# Substitutions in an antibody Fv against a Glomeraceae acyl-CoA-binding protein

Target, acyl-CoA-binding protein from Glomeraceae (possibly a single domain of it): MTDINRSAEFDAAAKEFEEVVKNHNPSDEDKLEGYALFKQGSFGDNTKPEPGFFARTDKAKWNAYNTKKGITPEDAQKQYVDFVAKMKEKYGS

Starting antibody Fv: VH: QVQLVQSGAEVKKPGASVKVSCKASGYTFIFSRINWMRQAPGQGLEWMGWIDILLRFATYADKFQGRVTFTLDTSISTAYMELSRLRSDDTAVYYCARAHKMGGGWIIDYWGQGTLVTVSS VL: DVVMTQSPLSLPVTLGQPASISCRSSQSVLESDGDSKLHWYLQKPGQSPQLLIYLASNRFSGVPDRFSGSGSGTDFTLKISRVEAEDVGVYYCMQDFQHPYTFGQGTKLEIK

The predicted pose of the binder on its target:
């Protein structure tokens, strides 16, 4: 797997989002959006096939990640930083 | 550095329950899974199931369904495994292990030190 | 359940010589993305298992290059090019293609 440069802002946002999830347990929709942007910013486009019938949580994560296809890793990192700021406001840090 | 630290050894009587803790550090806990395995003395490894941290969704091997429960306290990065209605053949070392998305799968990479649970009358 | 069968179950080896461990699954563990969901672990005496090889052939971080994995589908091999004293322990293959995840019986490697 090719390493993608992760900005310092992106790494800081990831730690902040982890605190939001740990302390507030956001809606699944918000958690999956954070996961999707993190994956797109870290690894780029989802290249994996849709998971099988018995992989319900994998399907949810795959679907969320797949909606970010086409966003460059750099732009996804910026979107993630903005998203996490929004989550901190919505739930508290 | 990734580290999983488990609670200490337990001695239980048949019919009791045991709850083993697994405290994680050194990585992003919420994007991982925790798998639980056990190993009876002198025997091989047996998978019990996993819990997805982000979605708080647990899956159990059929053999343990109805007797095992995985829970979380994410505020302290800790996963728990509780096994009820213990029998003497539940005597084993119980391991937690992190699953991390690498390449095409959830790879079980780092294991806790193990927790010996002894069930004797 | 997918049955994982290891051979040999006991493997005495002279220091510095090669070793080879076979793992066969009762059905294919090849995922549609081309990855075989087969992994190798070493459990050294008195220790927790440690990951050596994931997805049949990828060496985990920190694992010496004398360890290699090969195979696809149902037949897999772990090779150690030159056995060292620190390689002593029980080797397990494991599949995570489908639930329940299952391990082979283990191969105990010892220095003779």
């Amino acid at each position: 797997m090719t390493d993608i440069n992760r900005s310092a802002e992106f790494d800081a946002a990831a730690k902040e989002f982890e605190e939001v999830v740990k302390n507030h347990n956001p809606s699944d929709e918000d958690k999956l959006e954070g996961y999707a942007l993190f994956k797109q910013g870290s690894f780029g486009d989802n290249t994996k096939p849709e998971p099988g019938f018995f992989a319900r949580t994998d399907k949810a994560k795959w679907n969320a990640y797949n909606t970010k296809k086409g966003i460059t890793p750099e732009d996804a990192q910026k979107q993630y930083v903005d998203f996490v700021a929004k989550m901190k406001e919505k739930y508290g840090s | 550095q990734v580290q999983l630290v488990q609670s200490g050894a337990e001695v239980k009587k048949p019919g009791a329950s045991v709850k083993v803790s697994c405290k994680a550090s050194g990585y992003t806990f919420i994007f991982s899974r925790i798998n639980w395995m056990r190993q009876a003395p002198g025997q091989g490894l047996e998978w019990m199931g996993w819990i997805d941290i982000l979605l708080r969704f647990a899956t159990y091997a059929d053999k343990f369904q109805g007797r095992v429960t995985f829970t979380l306290d994410t505020s302290i990065s800790t996963a728990y495994m509780e096994l009820s209605r213990l029998r003497s053949d539940d005597t084993a070392v119980y391991y937690c292990a992190r699953a991390h998305k690498m390449g095409g799968g959830w790879i079980i990479d780092y294991w806790g030190q193990g927790t010996l649970v002894t069930v004797s009358s | 359940d997918v049955v994982m069968t290891q051979s040999p179950l006991s493997l005495p080896v002279t220091l510095g010589q090669p070793a080879s461990i076979s793992c066969r699954s009762s059905q294919s563990v090849l995922e549609s993305d081309g990855d075989s969901k087969l992994h190798w672990y070493l459990q050294k005496p008195g220790q927790s298992p440690q990951l050596l090889i994931y997805l049949a052939s990828n060496r985990f971080s920190g694992v010496p290059d004398r360890f290699s994995g090969s195979g696809s589908g149902t037949d897999f091999t772990l090779k150690i090019s030159r056995v060292e004293a620190e390689d002593v322990g029980v080797y397990y293959c494991m599949q995570d293609f489908q639930h329940p995840y299952t391990f082979g019986q283990g191969t105990k490697l010892e220095i003779k």

The site was a mostly helical surface. In the starting design, CDR-H1 lay against target Phe17, Glu18, Val21, Tyr35 and Phe38, while CDR-H2 covered target Asp28, Lys31, Leu32, Thr57 and Lys61. CDR-H3 reached target Asp58, and CDR-L1 touched a target loop at Pro49.

Residues labelled heavy or light belong to the antibody and are numbered sequentially along each chain. All structures and effects on binding were computed, and none was tested experimentally.

## Trial 1: heavy p.Trp50Leu

Heavy p.Trp50Leu, in CDR-H2, ranked lower than the starting design and was not kept. The tryptophan had only grazed target Thr57, yet with leucine the antibody could not be placed reliably on the target. So small a contact does not explain the result, although the large ring may have supported the neighbouring loops.

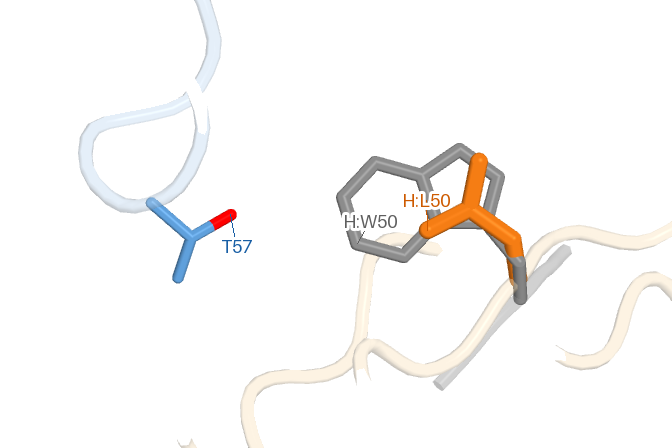
Heavy p.Trp50Leu beside target Thr57, with the old side chain in gray, the new one in orange and the target in blue. Here and below, any dashes link polar atoms that lie close in one sampled model; the discussion ignores those that don't recur across predictions.

## Trial 2: heavy p.Trp106Tyr

With heavy p.Trp106Tyr in CDR-H3, the Fv was expected to be a far stronger binder, and it became the best design so far. Tryptophan had hydrogen-bonded to target Asp58, whereas tyrosine bonded to target Lys61. An indole NH can only donate a hydrogen bond, but a tyrosine hydroxyl can also accept one, which probably suited a position within reach of a lysine.

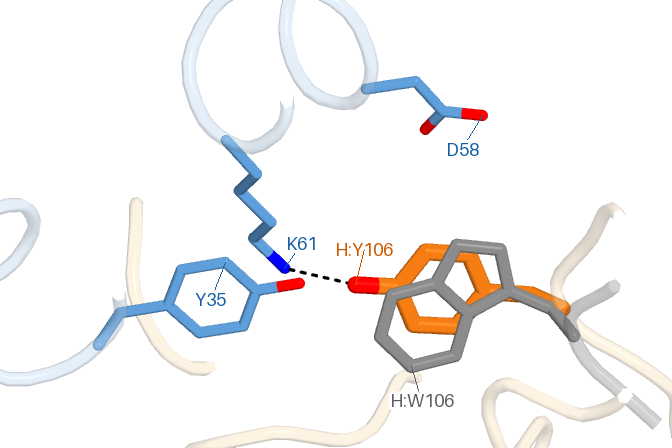
Heavy p.Trp106Tyr with target Tyr35, Asp58 and Lys61.

## Trial 3: heavy p.Leu54Val

The CDR-H2 substitution heavy p.Leu54Val was predicted to be strongly deleterious, so leucine stayed. Leucine had rested against target Lys31, Tyr35 and Lys61, and its backbone had hydrogen-bonded to that same Lys31. The valine variant gave no dependable model of the complex. Being shorter and branched next to the backbone, valine may have left the space unfilled or distorted the loop.

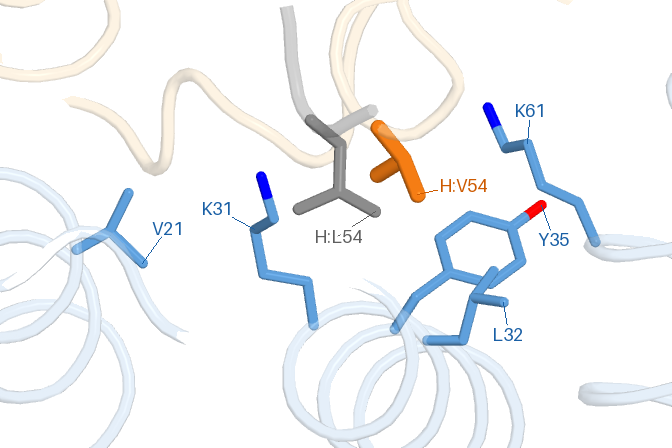
Heavy p.Leu54Val among target Val21, Lys31, Leu32, Tyr35 and Lys61.

## Trial 4: heavy p.Thr28Leu

Heavy p.Thr28Leu, in CDR-H1, was expected to enhance affinity and was carried forward. Threonine had scarcely reached target Glu18, while leucine settled against target Ala14, Glu18 and Phe38. Nearby, the backbone of heavy Ile30 gained a hydrogen bond to target Glu18, and heavy Phe31 met target Phe17. The longer, nonpolar side chain seemed to cover a hydrophobic patch and help seat the loop.

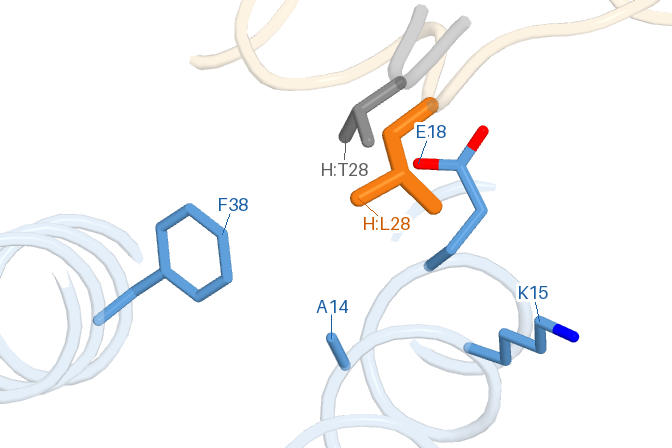
Heavy p.Thr28Leu with target Ala14, Lys15, Glu18 and Phe38.

## Trial 5: heavy p.Lys101Asp

A charge reversal in CDR-H3, heavy p.Lys101Asp, ranked higher and joined the best design so far. The original lysine had made only marginal contact with target Lys39, but aspartate formed a salt bridge with it. Heavy Leu28 also picked up contact with target Lys15. Replacing a like charge with a complementary one was the likely source of the gain.

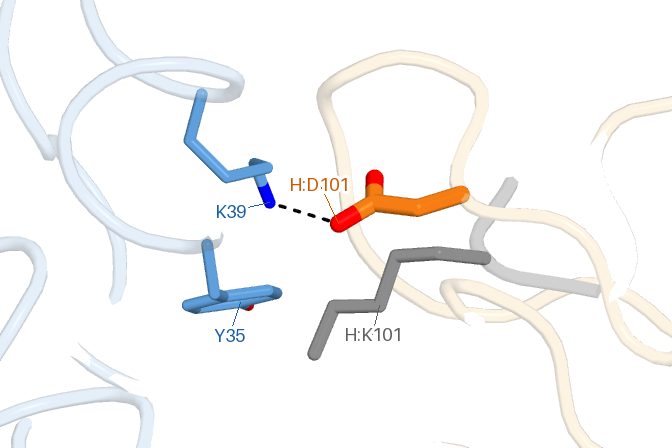
Heavy p.Lys101Asp near target Tyr35 and Lys39.

## Trial 6: heavy p.Gly103Tyr

Heavy p.Gly103Tyr, also in CDR-H3, was predicted to be neutral and was not adopted. Glycine had brushed target Phe43, and the tyrosine found no lasting partner. Heavy Asp101 gained a hydrogen bond to target Tyr35 and, through its backbone, to target Lys39, without net benefit. The loop apparently had room for a ring but little use for it.

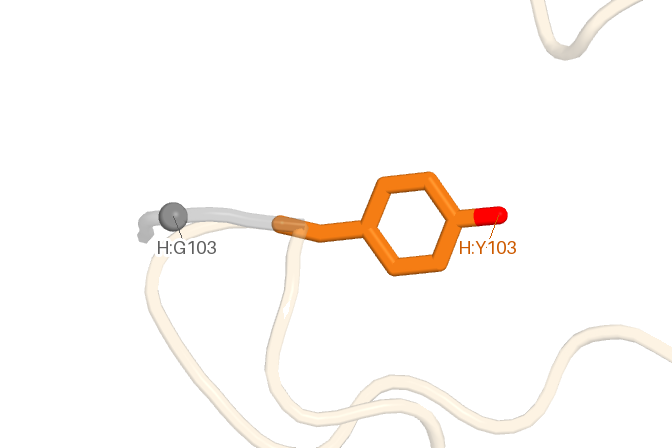
Heavy p.Gly103Tyr, with the old binder laid onto the new pose and no target residue close enough to draw.

## Trial 7: heavy p.Leu55Met

The variant with heavy p.Leu55Met in CDR-H2 ranked about level with the best design so far, which kept its leucine. Both side chains lay against target Asp28, Leu32 and Thr57, and methionine exchanged target Lys61 for Lys31. Heavy Leu54 also reached target Val21, and light Glu31 reached target Pro49. Either nonpolar side chain appeared to fill the space adequately.

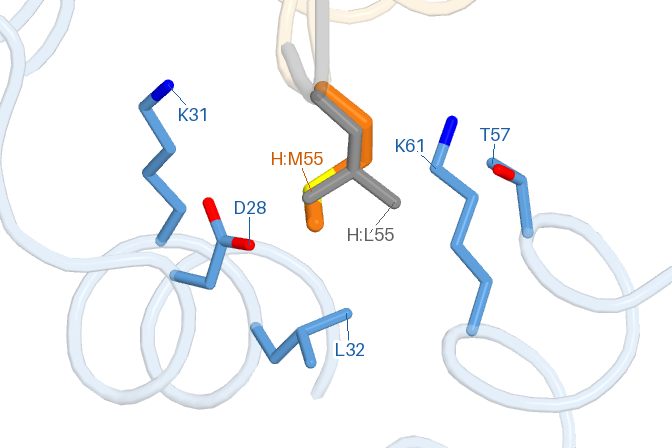
Heavy p.Leu55Met among target Asp28, Lys31, Leu32, Thr57 and Lys61.

## Trial 8: heavy p.Leu28Phe

Heavy p.Leu28Phe, in CDR-H1, was inferior by the score and was dropped. Phenylalanine touched the same target residues as leucine, namely Ala14, Lys15, Glu18 and Phe38, so the contacts alone do not explain the loss. Since leucine outranked both threonine and phenylalanine, the patch may have suited a medium aliphatic side chain better than a small polar one or a rigid ring.

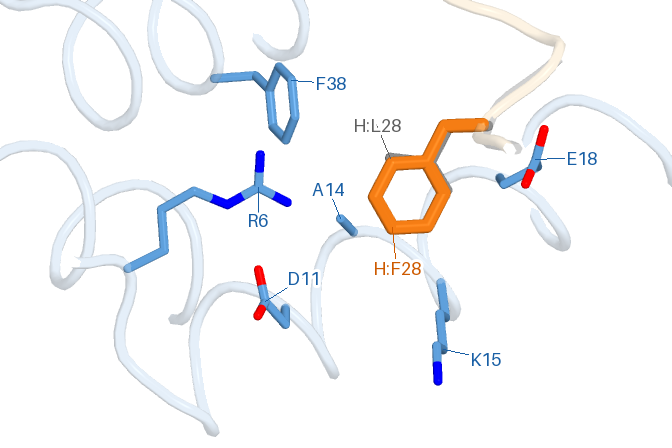
Heavy p.Leu28Phe with target Arg6, Asp11, Ala14, Lys15, Glu18 and Phe38.

## Trial 9: heavy p.Arg33Trp

In CDR-H1, heavy p.Arg33Trp was expected to reduce affinity sharply, and arginine was retained. Arginine had formed a salt bridge with target Asp58, despite lying near the positive charge of target Lys61. Tryptophan merely leaned on that aspartate. Hydrogen bonds were also lost from heavy Arg56 to target Asn25, from heavy Thr74 to the backbone of target Lys22, and from heavy Tyr106 to target Lys61.

New contacts made by heavy Asp52, Asp101 and Tyr106 did not compensate. Besides removing a charge pair, the bulky ring probably shifted the wider interface.

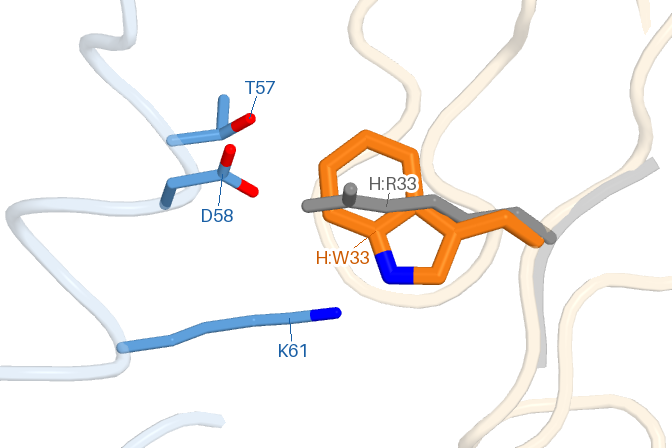
Heavy p.Arg33Trp beside target Thr57, Asp58 and Lys61.

## Trial 10: heavy p.Arg56Leu

Predicted affinity hardly changed with heavy p.Arg56Leu in CDR-H2, and the substitution was set aside. Arginine had touched and hydrogen-bonded to target Asn25 while sitting close to the like charge of target Lys31. Leucine only skimmed both, and heavy Thr74 lost its bond to the backbone of target Lys22. Relief of repulsion may have offset the lost hydrogen bonds.

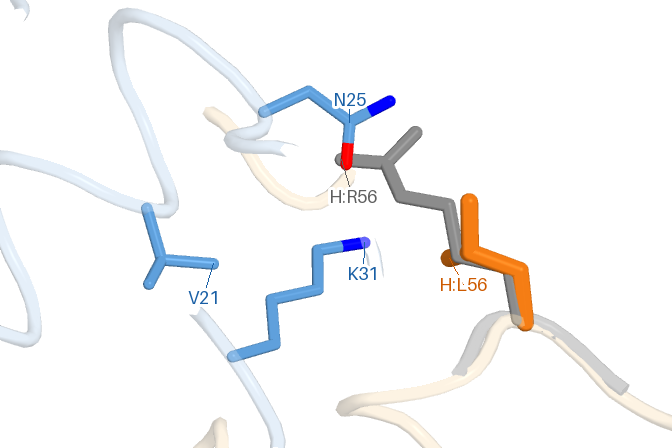
Heavy p.Arg56Leu with target Val21, Asn25 and Lys31.

## Trial 11: heavy p.Gly104Asn

Heavy p.Gly104Asn, in CDR-H3, ranked about the same as the best design so far and was not kept. Glycine and asparagine both hydrogen-bonded to target Lys48 through the backbone, and heavy Asp101 added packing against target Lys39. A bond made by the main chain presumably had little to gain from the new side chain.

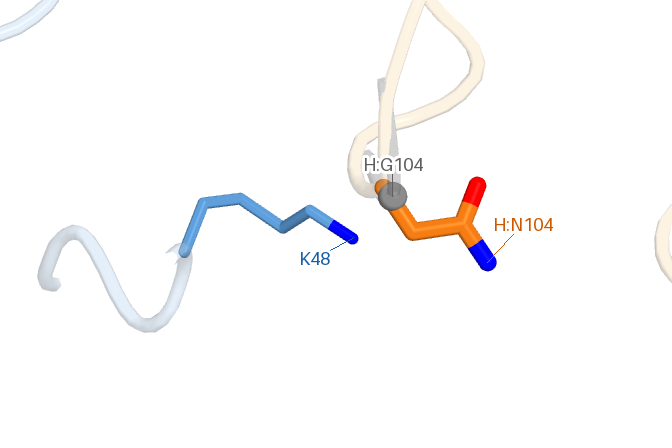
Heavy p.Gly104Asn beside target Lys48.

## Trial 12: heavy p.Gly104Asp

At the same position, heavy p.Gly104Asp was predicted to be neutral, and glycine remained. The backbone hydrogen bond to target Lys48 persisted, but the aspartate formed no salt bridge. Simply placing an acid near a lysine appeared to be insufficient.

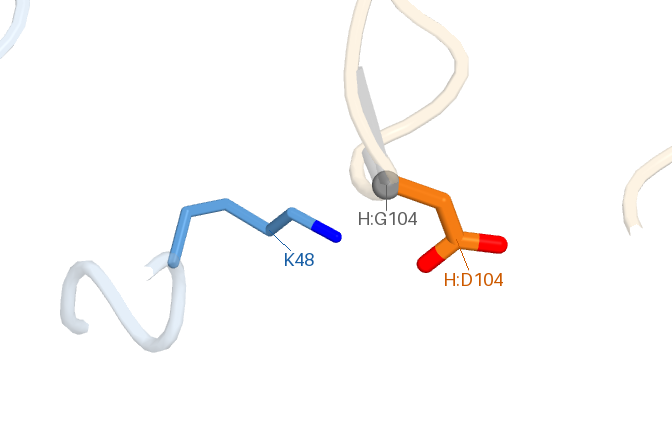
Heavy p.Gly104Asp beside target Lys48.

## Trial 13: heavy p.Asp52Ser

The Fv carrying heavy p.Asp52Ser in CDR-H2 was expected to be a much weaker binder and was discarded. Aspartate had rested on target Thr57 and formed a salt bridge with target Lys61. Serine offered only a hydrogen bond to that lysine. The negative charge probably mattered in itself, perhaps also because it tempered repulsion between target Lys61 and heavy Arg33.

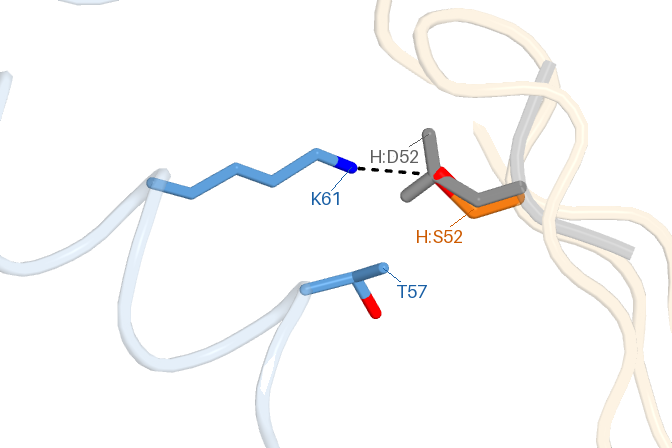
Heavy p.Asp52Ser with target Thr57 and Lys61.

## Trial 14: heavy p.Ile30Asn

Heavy p.Ile30Asn, in CDR-H1, was predicted to be deleterious, so isoleucine stayed. Asparagine preserved the backbone hydrogen bond to target Glu18 and the packing against target Glu18 and Val21, but lost target Phe17. In the framework, heavy Thr74 lost its packing against target Lys22, and heavy Ser77 lost its hydrogen bond to it. A polar amide was likely a poor match for this nonpolar surface.

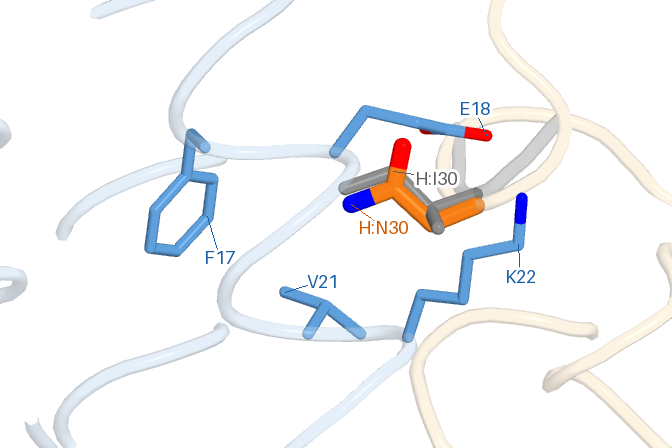
Heavy p.Ile30Asn with target Phe17, Glu18, Val21 and Lys22.

## Trial 15: heavy p.Asp101Tyr

The CDR-H3 substitution heavy p.Asp101Tyr ranked lower and was not adopted. Tyrosine lay against target Lys39 and Phe43 but gave up the salt bridge to the lysine. Heavy Tyr106 gained a hydrogen bond to target Tyr35, and light Glu31 touched target Pro49. Aspartate had now outranked both lysine and tyrosine, suggesting that complementary charge counted for more here than added packing.

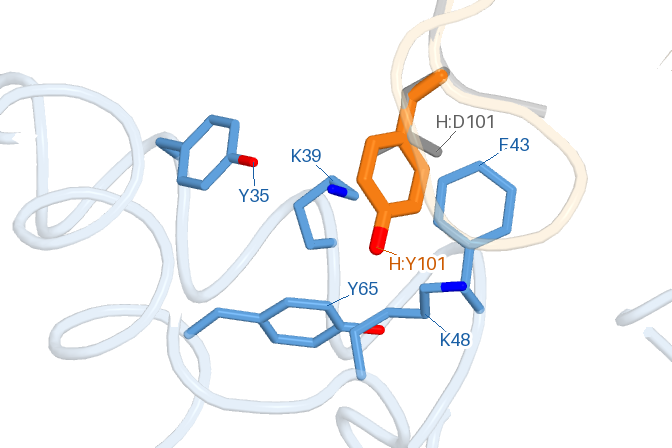
Heavy p.Asp101Tyr among target Tyr35, Lys39, Phe43, Lys48 and Tyr65.

## The design with heavy p.Thr28Leu, p.Lys101Asp and p.Trp106Tyr

The best design overall was the one from trial 5, which combined these three substitutions. It ranked far higher than the start, and its interface was predicted with confidence.

Final sequence: VH: QVQLVQSGAEVKKPGASVKVSCKASGYLFIFSRINWMRQAPGQGLEWMGWIDILLRFATYADKFQGRVTFTLDTSISTAYMELSRLRSDDTAVYYCARAHDMGGGYIIDYWGQGTLVTVSS VL: DVVMTQSPLSLPVTLGQPASISCRSSQSVLESDGDSKLHWYLQKPGQSPQLLIYLASNRFSGVPDRFSGSGSGTDFTLKISRVEAEDVGVYYCMQDFQHPYTFGQGTKLEIK

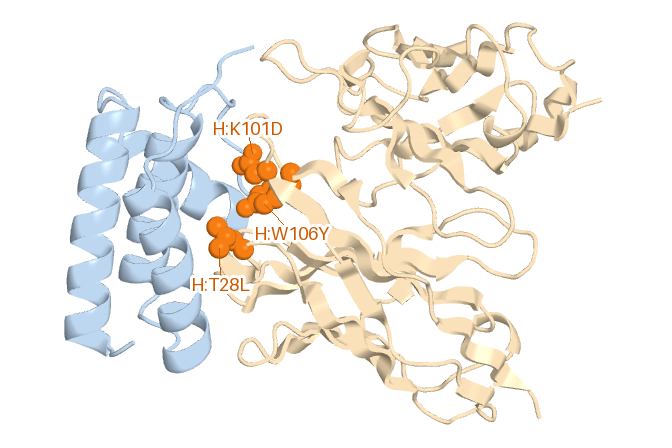
The whole final complex, with the target in pale blue, the binder in pale orange and the side chains that differ from the start as orange spheres.

## What this target wants from a binder

The predictions favored matched charges: heavy Arg33 opposite target Asp58, heavy Asp52 opposite target Lys61, and heavy Asp101 opposite target Lys39. At heavy position 106 they strongly preferred tyrosine, bonded to target Lys61, over tryptophan. Light Asp33 and Asp35 also paired with target Lys48 in the final model, although neither was varied.

On the nonpolar parts of the helices, they favored medium aliphatic side chains: heavy Leu28 by target Ala14 and Phe38, heavy Ile30 by target Phe17 and Val21, and heavy Leu54 by target Tyr35. Heavy positions 55, 56, 103 and 104 tolerated the substitutions tried without gaining from them.

The predictions weighed most heavily against giving up the salt bridge of heavy Arg33 or Asp52, or shortening heavy Leu54 to valine. They also disfavored phenylalanine at heavy 28, asparagine at heavy 30, leucine in place of heavy Trp50, and lysine or tyrosine at heavy 101.